The target is bacterial ribonuclease H.

Target sequence: MNTVEIYTDGACKGNPGPGGWGVLLKSGSVEKELFGGERETTNNRMEMMAVIQALEALKRPCHVILHADSQYVLKGINEWLAGWKARGWKTASKQPVKNVDLWQRLDSLLSQTEHRIEWRWVKGHDGDPGNERADALANRGVEQVL

Starting binder sequence: QRRRRKSFANMLEDFQDMMEPFLDRIRYARENGASEEARRRIAEDARELREMLRDVREQARPEGAEDYLRRVL

Here is the predicted structure of the unmutated complex.
Amino acid sequence: MNTVEIYTDGACKGNPGPGGWGVLLKSGSVEKELFGGERETTNNRMEMMAVIQALEALKRPCHVILHADSQYVLKGINEWLAGWKARGWKTASKQPVKNVDLWQRLDSLLSQTEHRIEWRWVKGHDGDPGNERADALANRGVEQVL
Amino acid sequence: QRRRRKSFANMLEDFQDMMEPFLDRIRYARENGASEEARRRIAEDARELREMLRDVREQARPEGAEDYLRRVL
């Protein structure tokens, strides 16, 4: 199983507002850069989109080391998804879970792929070049939709 | 290499988006009872949310958002 190191980031000019997502995938000496934008979105949605796009880019089962600077995304994956699925993607007040469209996409990817994923939460972009590149890509995504 | 900080708007979004599942857990515990583990998790989440709110309030000042924050919280 190949090991892929992935760095993701989201950005938003205004929040809500124009946003972008960025992904750097590294495997050995090979690198791939992805980015995109949405004219009206939120920062958390762009953080989620970066992870979704990163996983969608993998063509076969991988050992994934995924770096993300989003407590919201990591808590959703580790703590909230199971409960949301069990309760039909509704809150206790019977409203749809916020960002349910992206949570369902992410859940589908995590449930249907055979990836072995190690989640690496990064508190701030403390000097890691991969995190800086993902941030730059997310900002390029924002620029595309201004 | 420079450390990056979240804007006020992003920190407020995180706090608000984290609050939804927390309130959900509280309501579920009230309706069905809570194990010792569930009570511990709720207390930990509450502490985290209080820290996030403090950070939101501290960031409001340099971004001129103190009046806005007062209105939405």

All structures and outcomes here are computed predictions, with no experimental confirmation.

If the binder swaps glutamate 20 to phenylalanine, does its predicted binding get stronger? In the starting design, our first incumbent, Glu20 sits on the first helix, resting against the target's Thr91 and hydrogen bonding to the backbone of its Lys98.

Result: No, it is predicted to weaken instead, so the incumbent stays. Phe20 finds no lasting partner on the target. The likely reason is that a phenyl ring cannot replace the carboxylate's hydrogen bond and gains no packing in return.

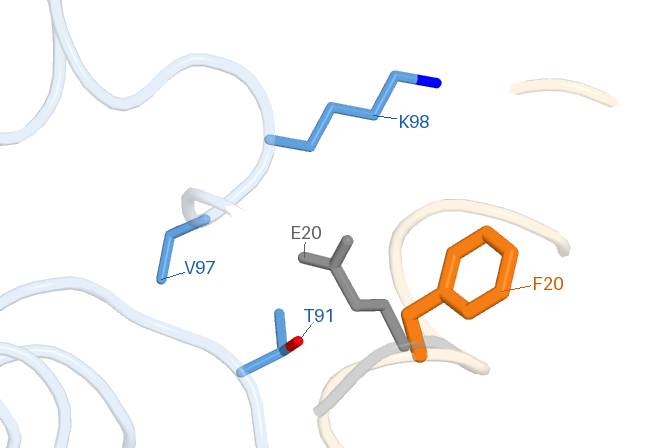
Glutamate 20 to phenylalanine, with the old side chain in gray, the new one in orange, and the target's Thr91, Val97 and Lys98 in blue. Only one of the repeated predictions is pictured each time, with dashes for its possible hydrogen bonds; only those that persist from model to model count as bonds in the text.

What is the expected outcome of swapping both arginine 2 and arginine 4 to lysine? Both lie in the binder's N-terminal loop. Arg2 only grazes the target's His125 and Glu132, while Arg4 leans on that histidine and forms a salt bridge with that glutamate.

Result: Likely comparable to the incumbent, which stays. Lys2 has no stable contact, and Lys4 pairs with the target's Asp135 instead. Keeping the positive charge may let the loop trade one acidic partner for another.

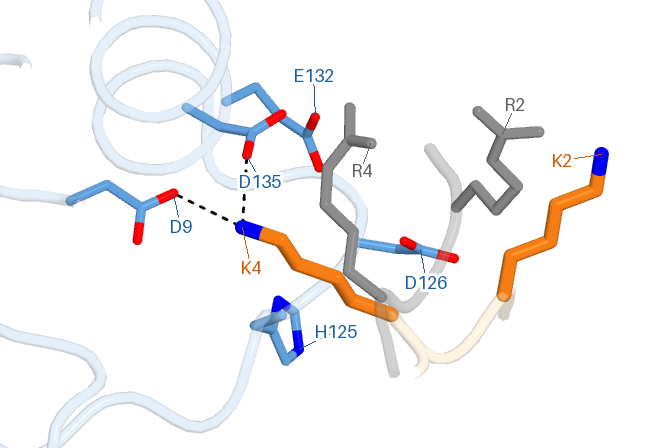
Arginine 2 and arginine 4 to lysine, with the target's Asp9, His125, Asp126, Glu132 and Asp135.

Would arginine 4 to serine, together with asparagine 10 to arginine, strengthen the binder's modelled grip? Arg4 touches the target's His125 and Glu132. Asn10, on the binder's first helix, hydrogen bonds to the target's Asn15 and sits against its Asn43.

Result: No, the predicted grip is far weaker, and both swaps are dropped. Ser4 loses the loop's contacts. Arg10 still meets Asn43, but neither it nor the binder's Glu13 now hydrogen bonds to Asn15. A long, charged side chain may disturb this polar cluster, though this design cannot separate the two swaps.

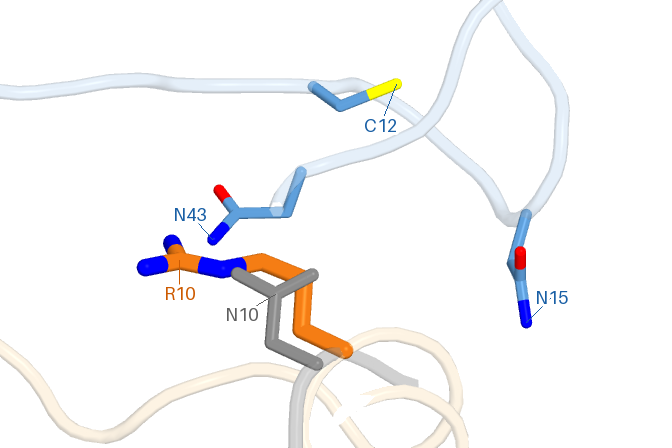
Asparagine 10 to arginine, beside the target's Cys12, Asn15 and Asn43.

If the binder carries arginine 4 to serine and glutamate 20 to lysine, does predicted binding get stronger? These swaps replace the loop's link to the target's His125 and Glu132 and the helix's link to its Thr91 and Lys98.

Result: No, modelled binding weakens sharply, and the incumbent holds. Ser4 has no settled partner, and Lys20 puts a positive charge near the target's Lys98. Repulsion and the missing backbone hydrogen bond plausibly contribute, but the loop swap may share the blame.

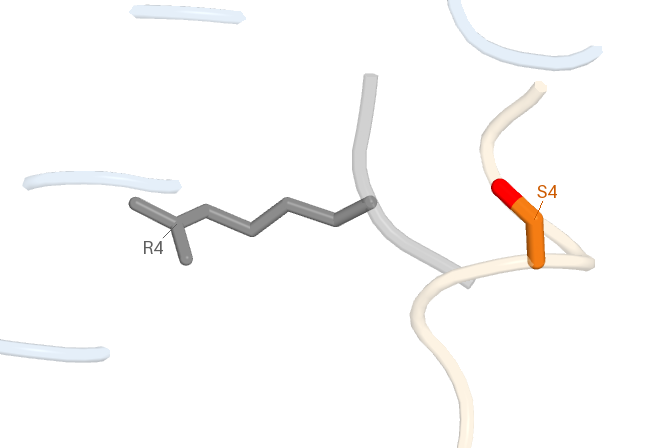
Arginine 4 to serine, with the old binder overlaid on the new pose and no target residue near enough to draw.

How should methionine 18 to serine compare with the incumbent? Met18 extends from the binder's first helix into a patch formed by the target's Gln71, Tyr72, Lys75 and Trp80.

Result: Predicted binding is comparable, and the swap is not kept. Ser18 touches only Trp80. Giving up that much packing might be expected to hurt, and the contacts do not explain why it costs so little.

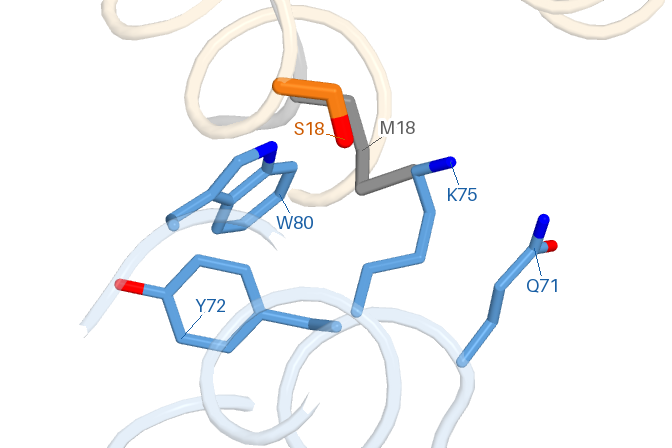
Methionine 18 to serine, facing the target's Gln71, Tyr72, Lys75 and Trp80.

Would glutamine 1 to asparagine tighten the binder's predicted hold? Gln1 is the tip of the N-terminal loop and has no regular contact with the target.

Result: No, computed binding stays roughly where it is, and Gln1 remains. Asn1 does not engage the target either, so shortening this amide side chain probably leaves the interface undisturbed.

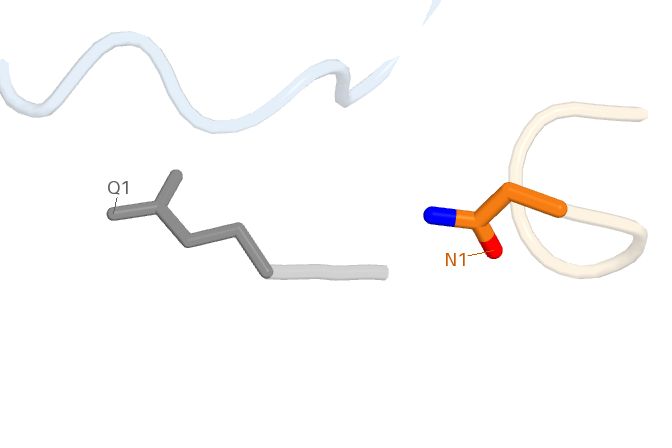
Glutamine 1 to asparagine, with the old binder superimposed on the new pose and no target residue within drawing range.

If the binder swaps glutamate 13 to serine, does its computed binding get stronger? From the first helix, Glu13 hydrogen bonds to the target's Asn15 and Thr42 and to the backbone of its Asn43 and Asn44, nestling against both.

Result: No, binding is predicted to weaken, so Glu13 stays. Ser13 keeps only Asn15 as a partner, and the binder's Asn10 moves its hydrogen bond to the backbone of the target's Cys12. Serine seems too short to span the site that glutamate fills.

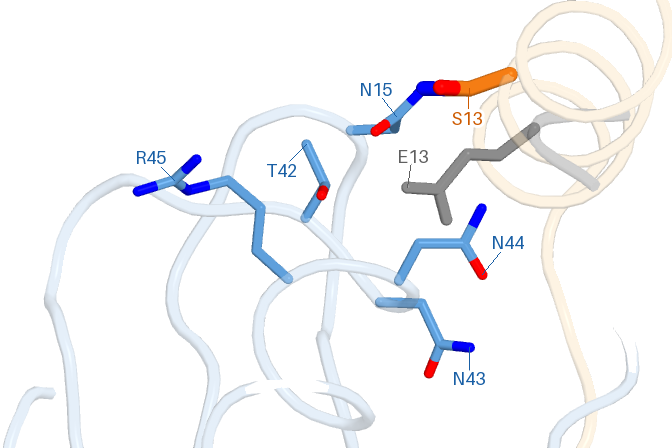
Glutamate 13 to serine, among the target's Asn15, Thr42, Asn43 and Asn44.

What should we expect from arginine 4 to glutamate combined with glutamate 13 to proline? Arg4 pairs with the target's Glu132 and touches its His125, while Glu13 ties the helix to the target's Asn15 and Thr42 through Asn44.

Result: Predicted binding is impaired relative to the incumbent, and neither swap survives. The binder shifts on the target. Glu4 holds on to nothing, Pro13 merely rests against Asn15, and the binder's Asp14 switches its hydrogen bond from the target's Asn44 to Asn15. Proline lacks a polar side chain and can strain a helix, but the charge reversal in the loop could also matter.

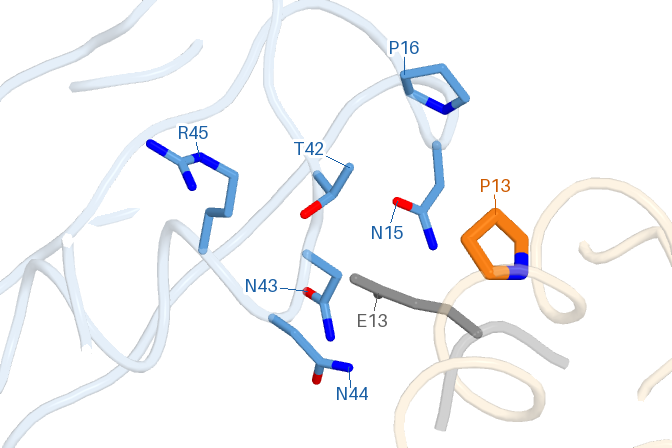
Glutamate 13 to proline, near the target's Asn15, Pro16, Thr42, Asn43 and Asn44.

Would glutamate 48 to aspartate strengthen the predicted grip? Glu48 sits on the binder's second helix and forms a salt bridge with the target's Lys75.

Result: No, the modelled grip is about the same, and the incumbent stands. The shorter Asp48 only brushes the target's Gln71 and Lys75. The original salt bridge apparently adds little, as is common for charge pairs that compete with water.

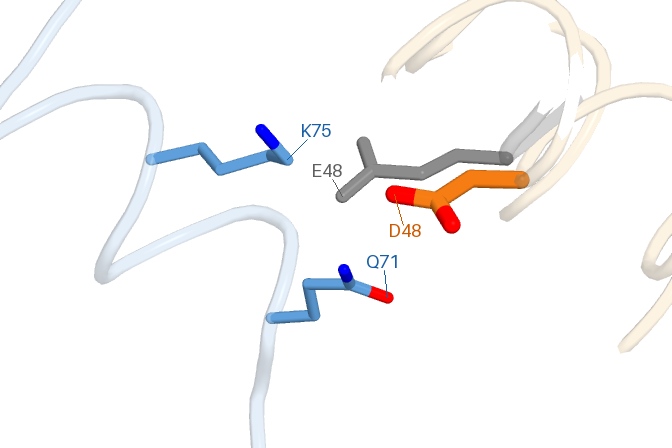
Glutamate 48 to aspartate, opposite the target's Gln71 and Lys75.

If the binder carries glutamate 13 to aspartate, is binding expected to get stronger? The swap keeps the charge but takes a methylene out of the side chain that bonds to the target's Asn15, Thr42, Asn43 and Asn44.

Result: No, computed binding weakens, and the swap is discarded. Asp13 touches Asn15 and Thr42 but makes none of glutamate's hydrogen bonds. Charge alone appears insufficient here: the carboxylate probably has to reach the target's backbone.

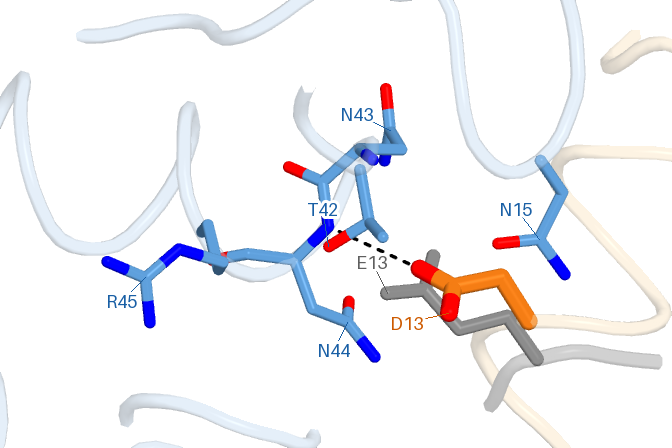
Glutamate 13 to aspartate, with the target's Asn15, Thr42, Asn43 and Asn44.

What is the expected effect of aspartate 14 to alanine? Asp14, on the binder's first helix, hydrogen bonds to the target's Asn44.

Result: Likely comparable to the incumbent, which keeps its place. Ala14 hardly reaches Asn44, while the neighboring Glu13 settles against the target's Asn15 and Thr42. Either the lost hydrogen bond is worth little or the extra packing makes up for it.

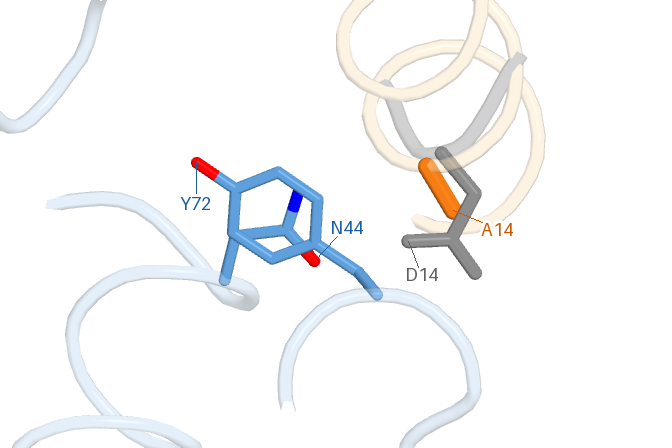
Aspartate 14 to alanine, next to the target's Asn44 and Tyr72.

Would glutamate 13 to tyrosine plus aspartate 24 to alanine give a firmer modelled hold? Glu13 bonds into the target's cluster around Asn43. Farther along the same helix, Asp24 lies against the target's Thr91 and Ala92 and hydrogen bonds to the latter's backbone.

Result: No, the predicted hold is far weaker, and both swaps are rejected. The binder can no longer be placed reliably, so there are no new contacts to read. Removing polar attachments at two separate points on the helix may be too much, but neither swap can be singled out.

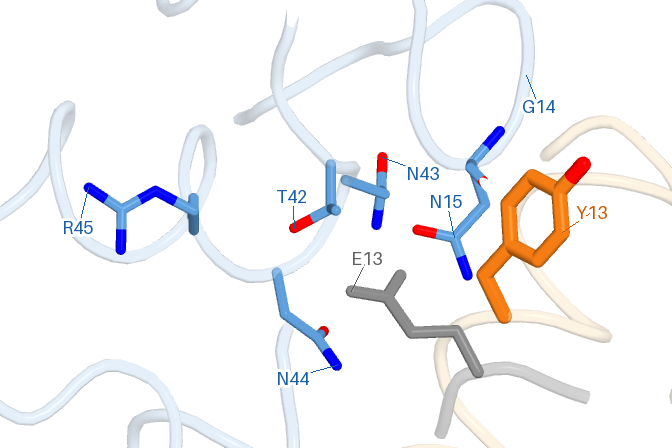
Glutamate 13 to tyrosine, drawn with the target's Asn15, Thr42, Asn43 and Asn44.

If the binder swaps arginine 3 to isoleucine, does its modelled binding get tighter? Arg3, in the N-terminal loop, makes only glancing contact with the target's His125.

Result: No, predicted binding stays about the same, and Arg3 is retained. Ile3 has no persistent contact with the target, which suggests that this design depends little on the side chain here.

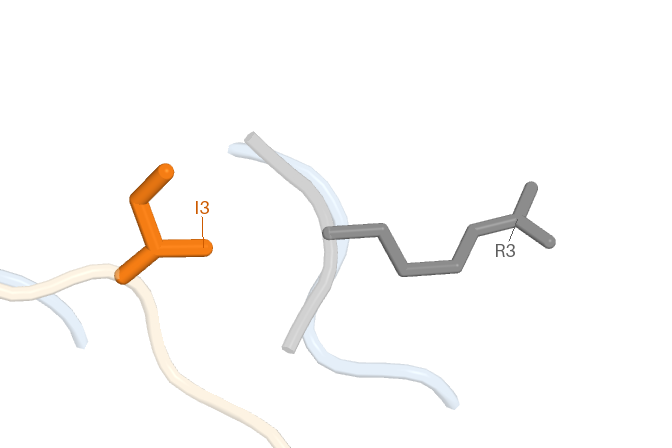
Arginine 3 to isoleucine, with the old binder laid over the new pose and no target residue close enough to show.

How is asparagine 10 to arginine expected to fare on its own? In the incumbent, Asn10 hydrogen bonds to the target's Asn15 and rests on its Asn43.

Result: Predicted binding is severely impaired, so Asn10 stays. Arg10 touches and hydrogen bonds to Asn43, but Asn15 loses its hydrogen bonds with binder positions 10 and 13. The binder's Glu20 also lets go of the backbone of the target's Lys98. Arginine seems to unsettle the helix's other contacts, and this swap could be enough to explain the earlier drop alongside Ser4.

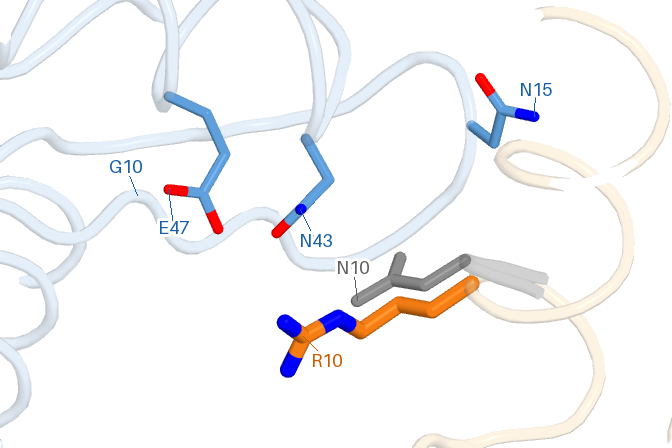
Asparagine 10 to arginine, surrounded by the target's Gly10, Asn15, Asn43 and Glu47.

Would proline 21 to aspartate strengthen the binder's predicted grip on the target? Pro21 sits within the first helix, its ring against the target's Trp80.

Result: No, the modelled grip weakens greatly, and Pro21 is kept. No trustworthy binding arrangement emerges, so the explanation rests on chemistry. Proline offers tryptophan a compact nonpolar surface, whereas aspartate would probably have to shed water with no countercharge to repay the cost.

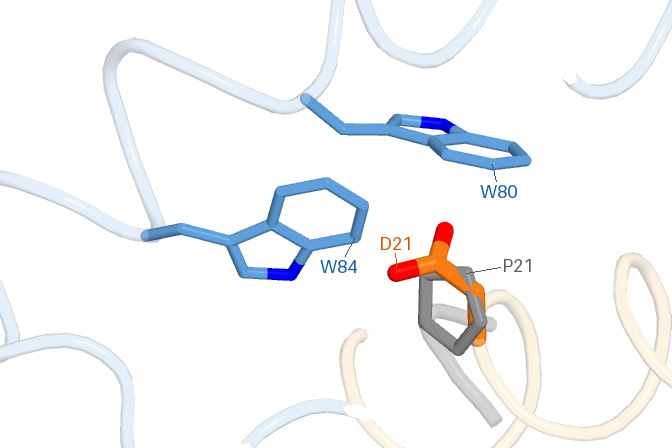
Proline 21 to aspartate, beside the target's Trp80 and Trp84.

If the binder carries arginine 3 to tyrosine and glutamate 48 to aspartate, does predicted binding get stronger? Arg3 skims the target's His125, and Glu48 pairs with its Lys75.

Result: No, computed binding is about level, and the incumbent remains. Tyr3 lies against His125, while Asp48 has no consistent partner. Since Asp48 alone also changes little, the new aromatic contact seems to be of minor value.

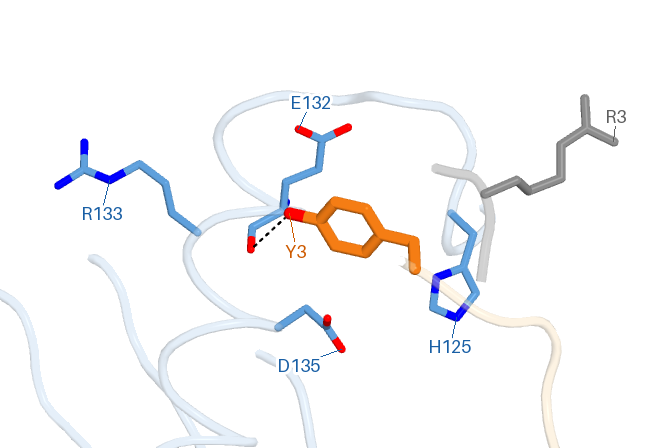
Arginine 3 to tyrosine, with the old binder overlaid on the new pose near the target's His125, Glu132, Arg133 and Asp135.

What outcome is expected for aspartate 24 to isoleucine? The binder's Asp24 meets a target loop at Thr91 and Ala92, hydrogen bonding to the backbone of Ala92.

Result: Likely comparable to the incumbent, so the swap is set aside. Ile24 keeps the contact with Thr91, and the binder's Arg27 picks up a hydrogen bond to the Ala92 backbone. That neighbor may be covering for the missing aspartate.

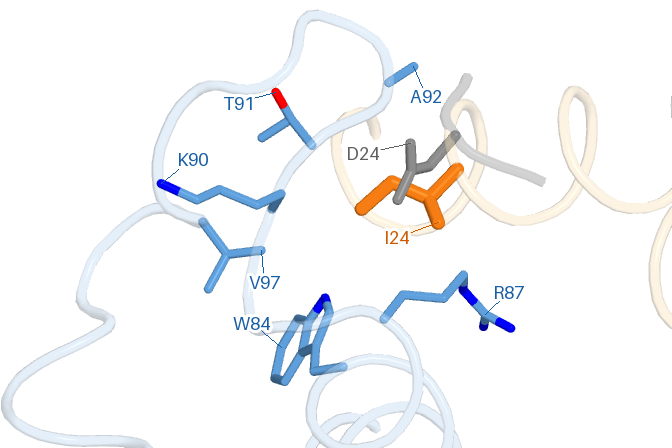
Aspartate 24 to isoleucine, with the target's Trp84, Arg87, Thr91 and Ala92.

Would aspartate 14 to glutamate tighten the modelled grip? Asp14 hydrogen bonds to the target's Asn44, and the swap lengthens it by one methylene while keeping its charge.

Result: Yes, it strengthens predicted binding, and this design becomes the incumbent. Glu14 hydrogen bonds to the backbone of the target's Gln71 and Tyr72 and leans on Tyr72. The binder's Pro21 also gains contact with the target's Trp84. The extra length probably reaches backbone groups that neither aspartate nor alanine can, which would explain why those two perform alike.

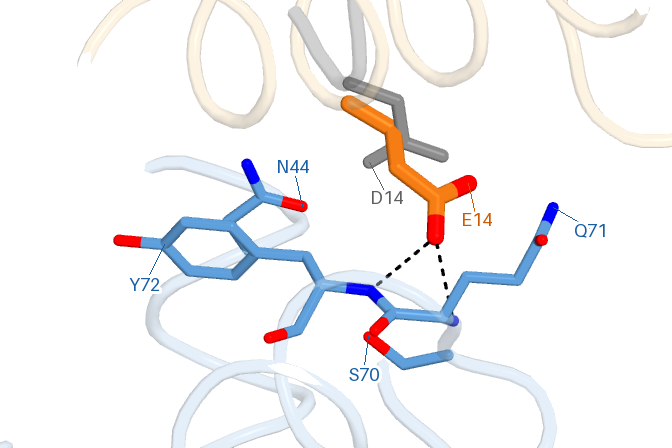
Aspartate 14 to glutamate, among the target's Asn44, Ser70, Gln71 and Tyr72.

If the binder, now carrying Glu14, adds methionine 18 to valine and glutamate 48 to aspartate, does computed binding get stronger? Met18 touches the target's Gln71, Tyr72, Lys75 and Trp80, and Glu48 forms a salt bridge with the same Lys75.

Result: Yes, it is predicted to get stronger, and both swaps are carried forward. Val18 keeps Tyr72, Lys75 and Trp80 as partners, while Asp48 both presses against Lys75 and pairs with its charge. The binder's Arg3 and Arg4 gain hydrogen bonds with the target's His125, although Glu14 no longer leans on Tyr72 and the binder's Arg41 loses its salt bridge to the target's Glu79. The shorter side chains may allow a closer fit around Lys75, but neither is tested alone on this incumbent, so the credit belongs to the pair.

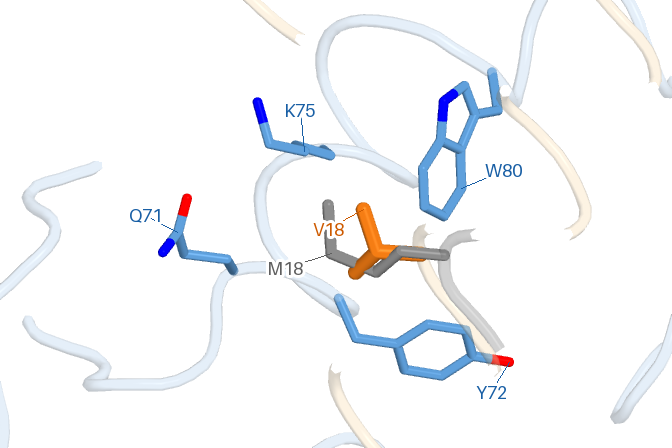
Methionine 18 to valine, against the target's Gln71, Tyr72, Lys75 and Trp80.

The best design overall combines aspartate 14 to glutamate, methionine 18 to valine and glutamate 48 to aspartate. Its predicted binding is far better than the starting design's, and its interface is modelled with confidence.

Final binder sequence: QRRRRKSFANMLEEFQDVMEPFLDRIRYARENGASEEARRRIAEDARDLREMLRDVREQARPEGAEDYLRRVL

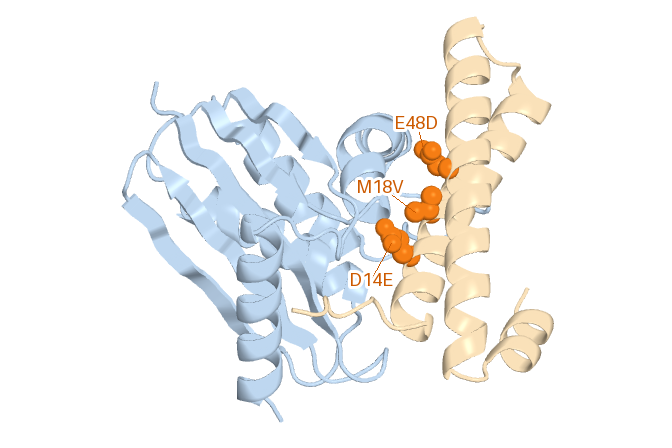
The whole final complex, with the target in pale blue, the binder in pale orange, and the side chains that differ from the start as orange spheres.

For this target, the predictions favor a first helix with polar side chains of just the right reach. Binder Asn10 and Glu13 serve the target's Asn15 and Thr42 through Asn44, Glu14 reaches the backbone of its Gln71, and Pro21 gives its Trp80 and Trp84 a compact nonpolar partner. The binder's Asp17 links the target's Asn44, Tyr72 and Lys98, though no swap tests its importance. Around the target's Lys75, the favored combination is a small hydrophobic valine at binder position 18 and a short acidic aspartate at 48. Binder positions 1 to 3 look tolerant, as does 24 when given isoleucine.

The predictions argue against shortening the binder's Glu13, placing arginine at 10, or replacing Pro21 with aspartate. They also favor keeping glutamate at 20 over phenylalanine, even though Glu20 is not among the final design's contacts. Lysine at 20, proline or tyrosine at 13, and loss of the positive charge at 4 all deserve caution, but each appears only alongside another swap, so its own cost is uncertain.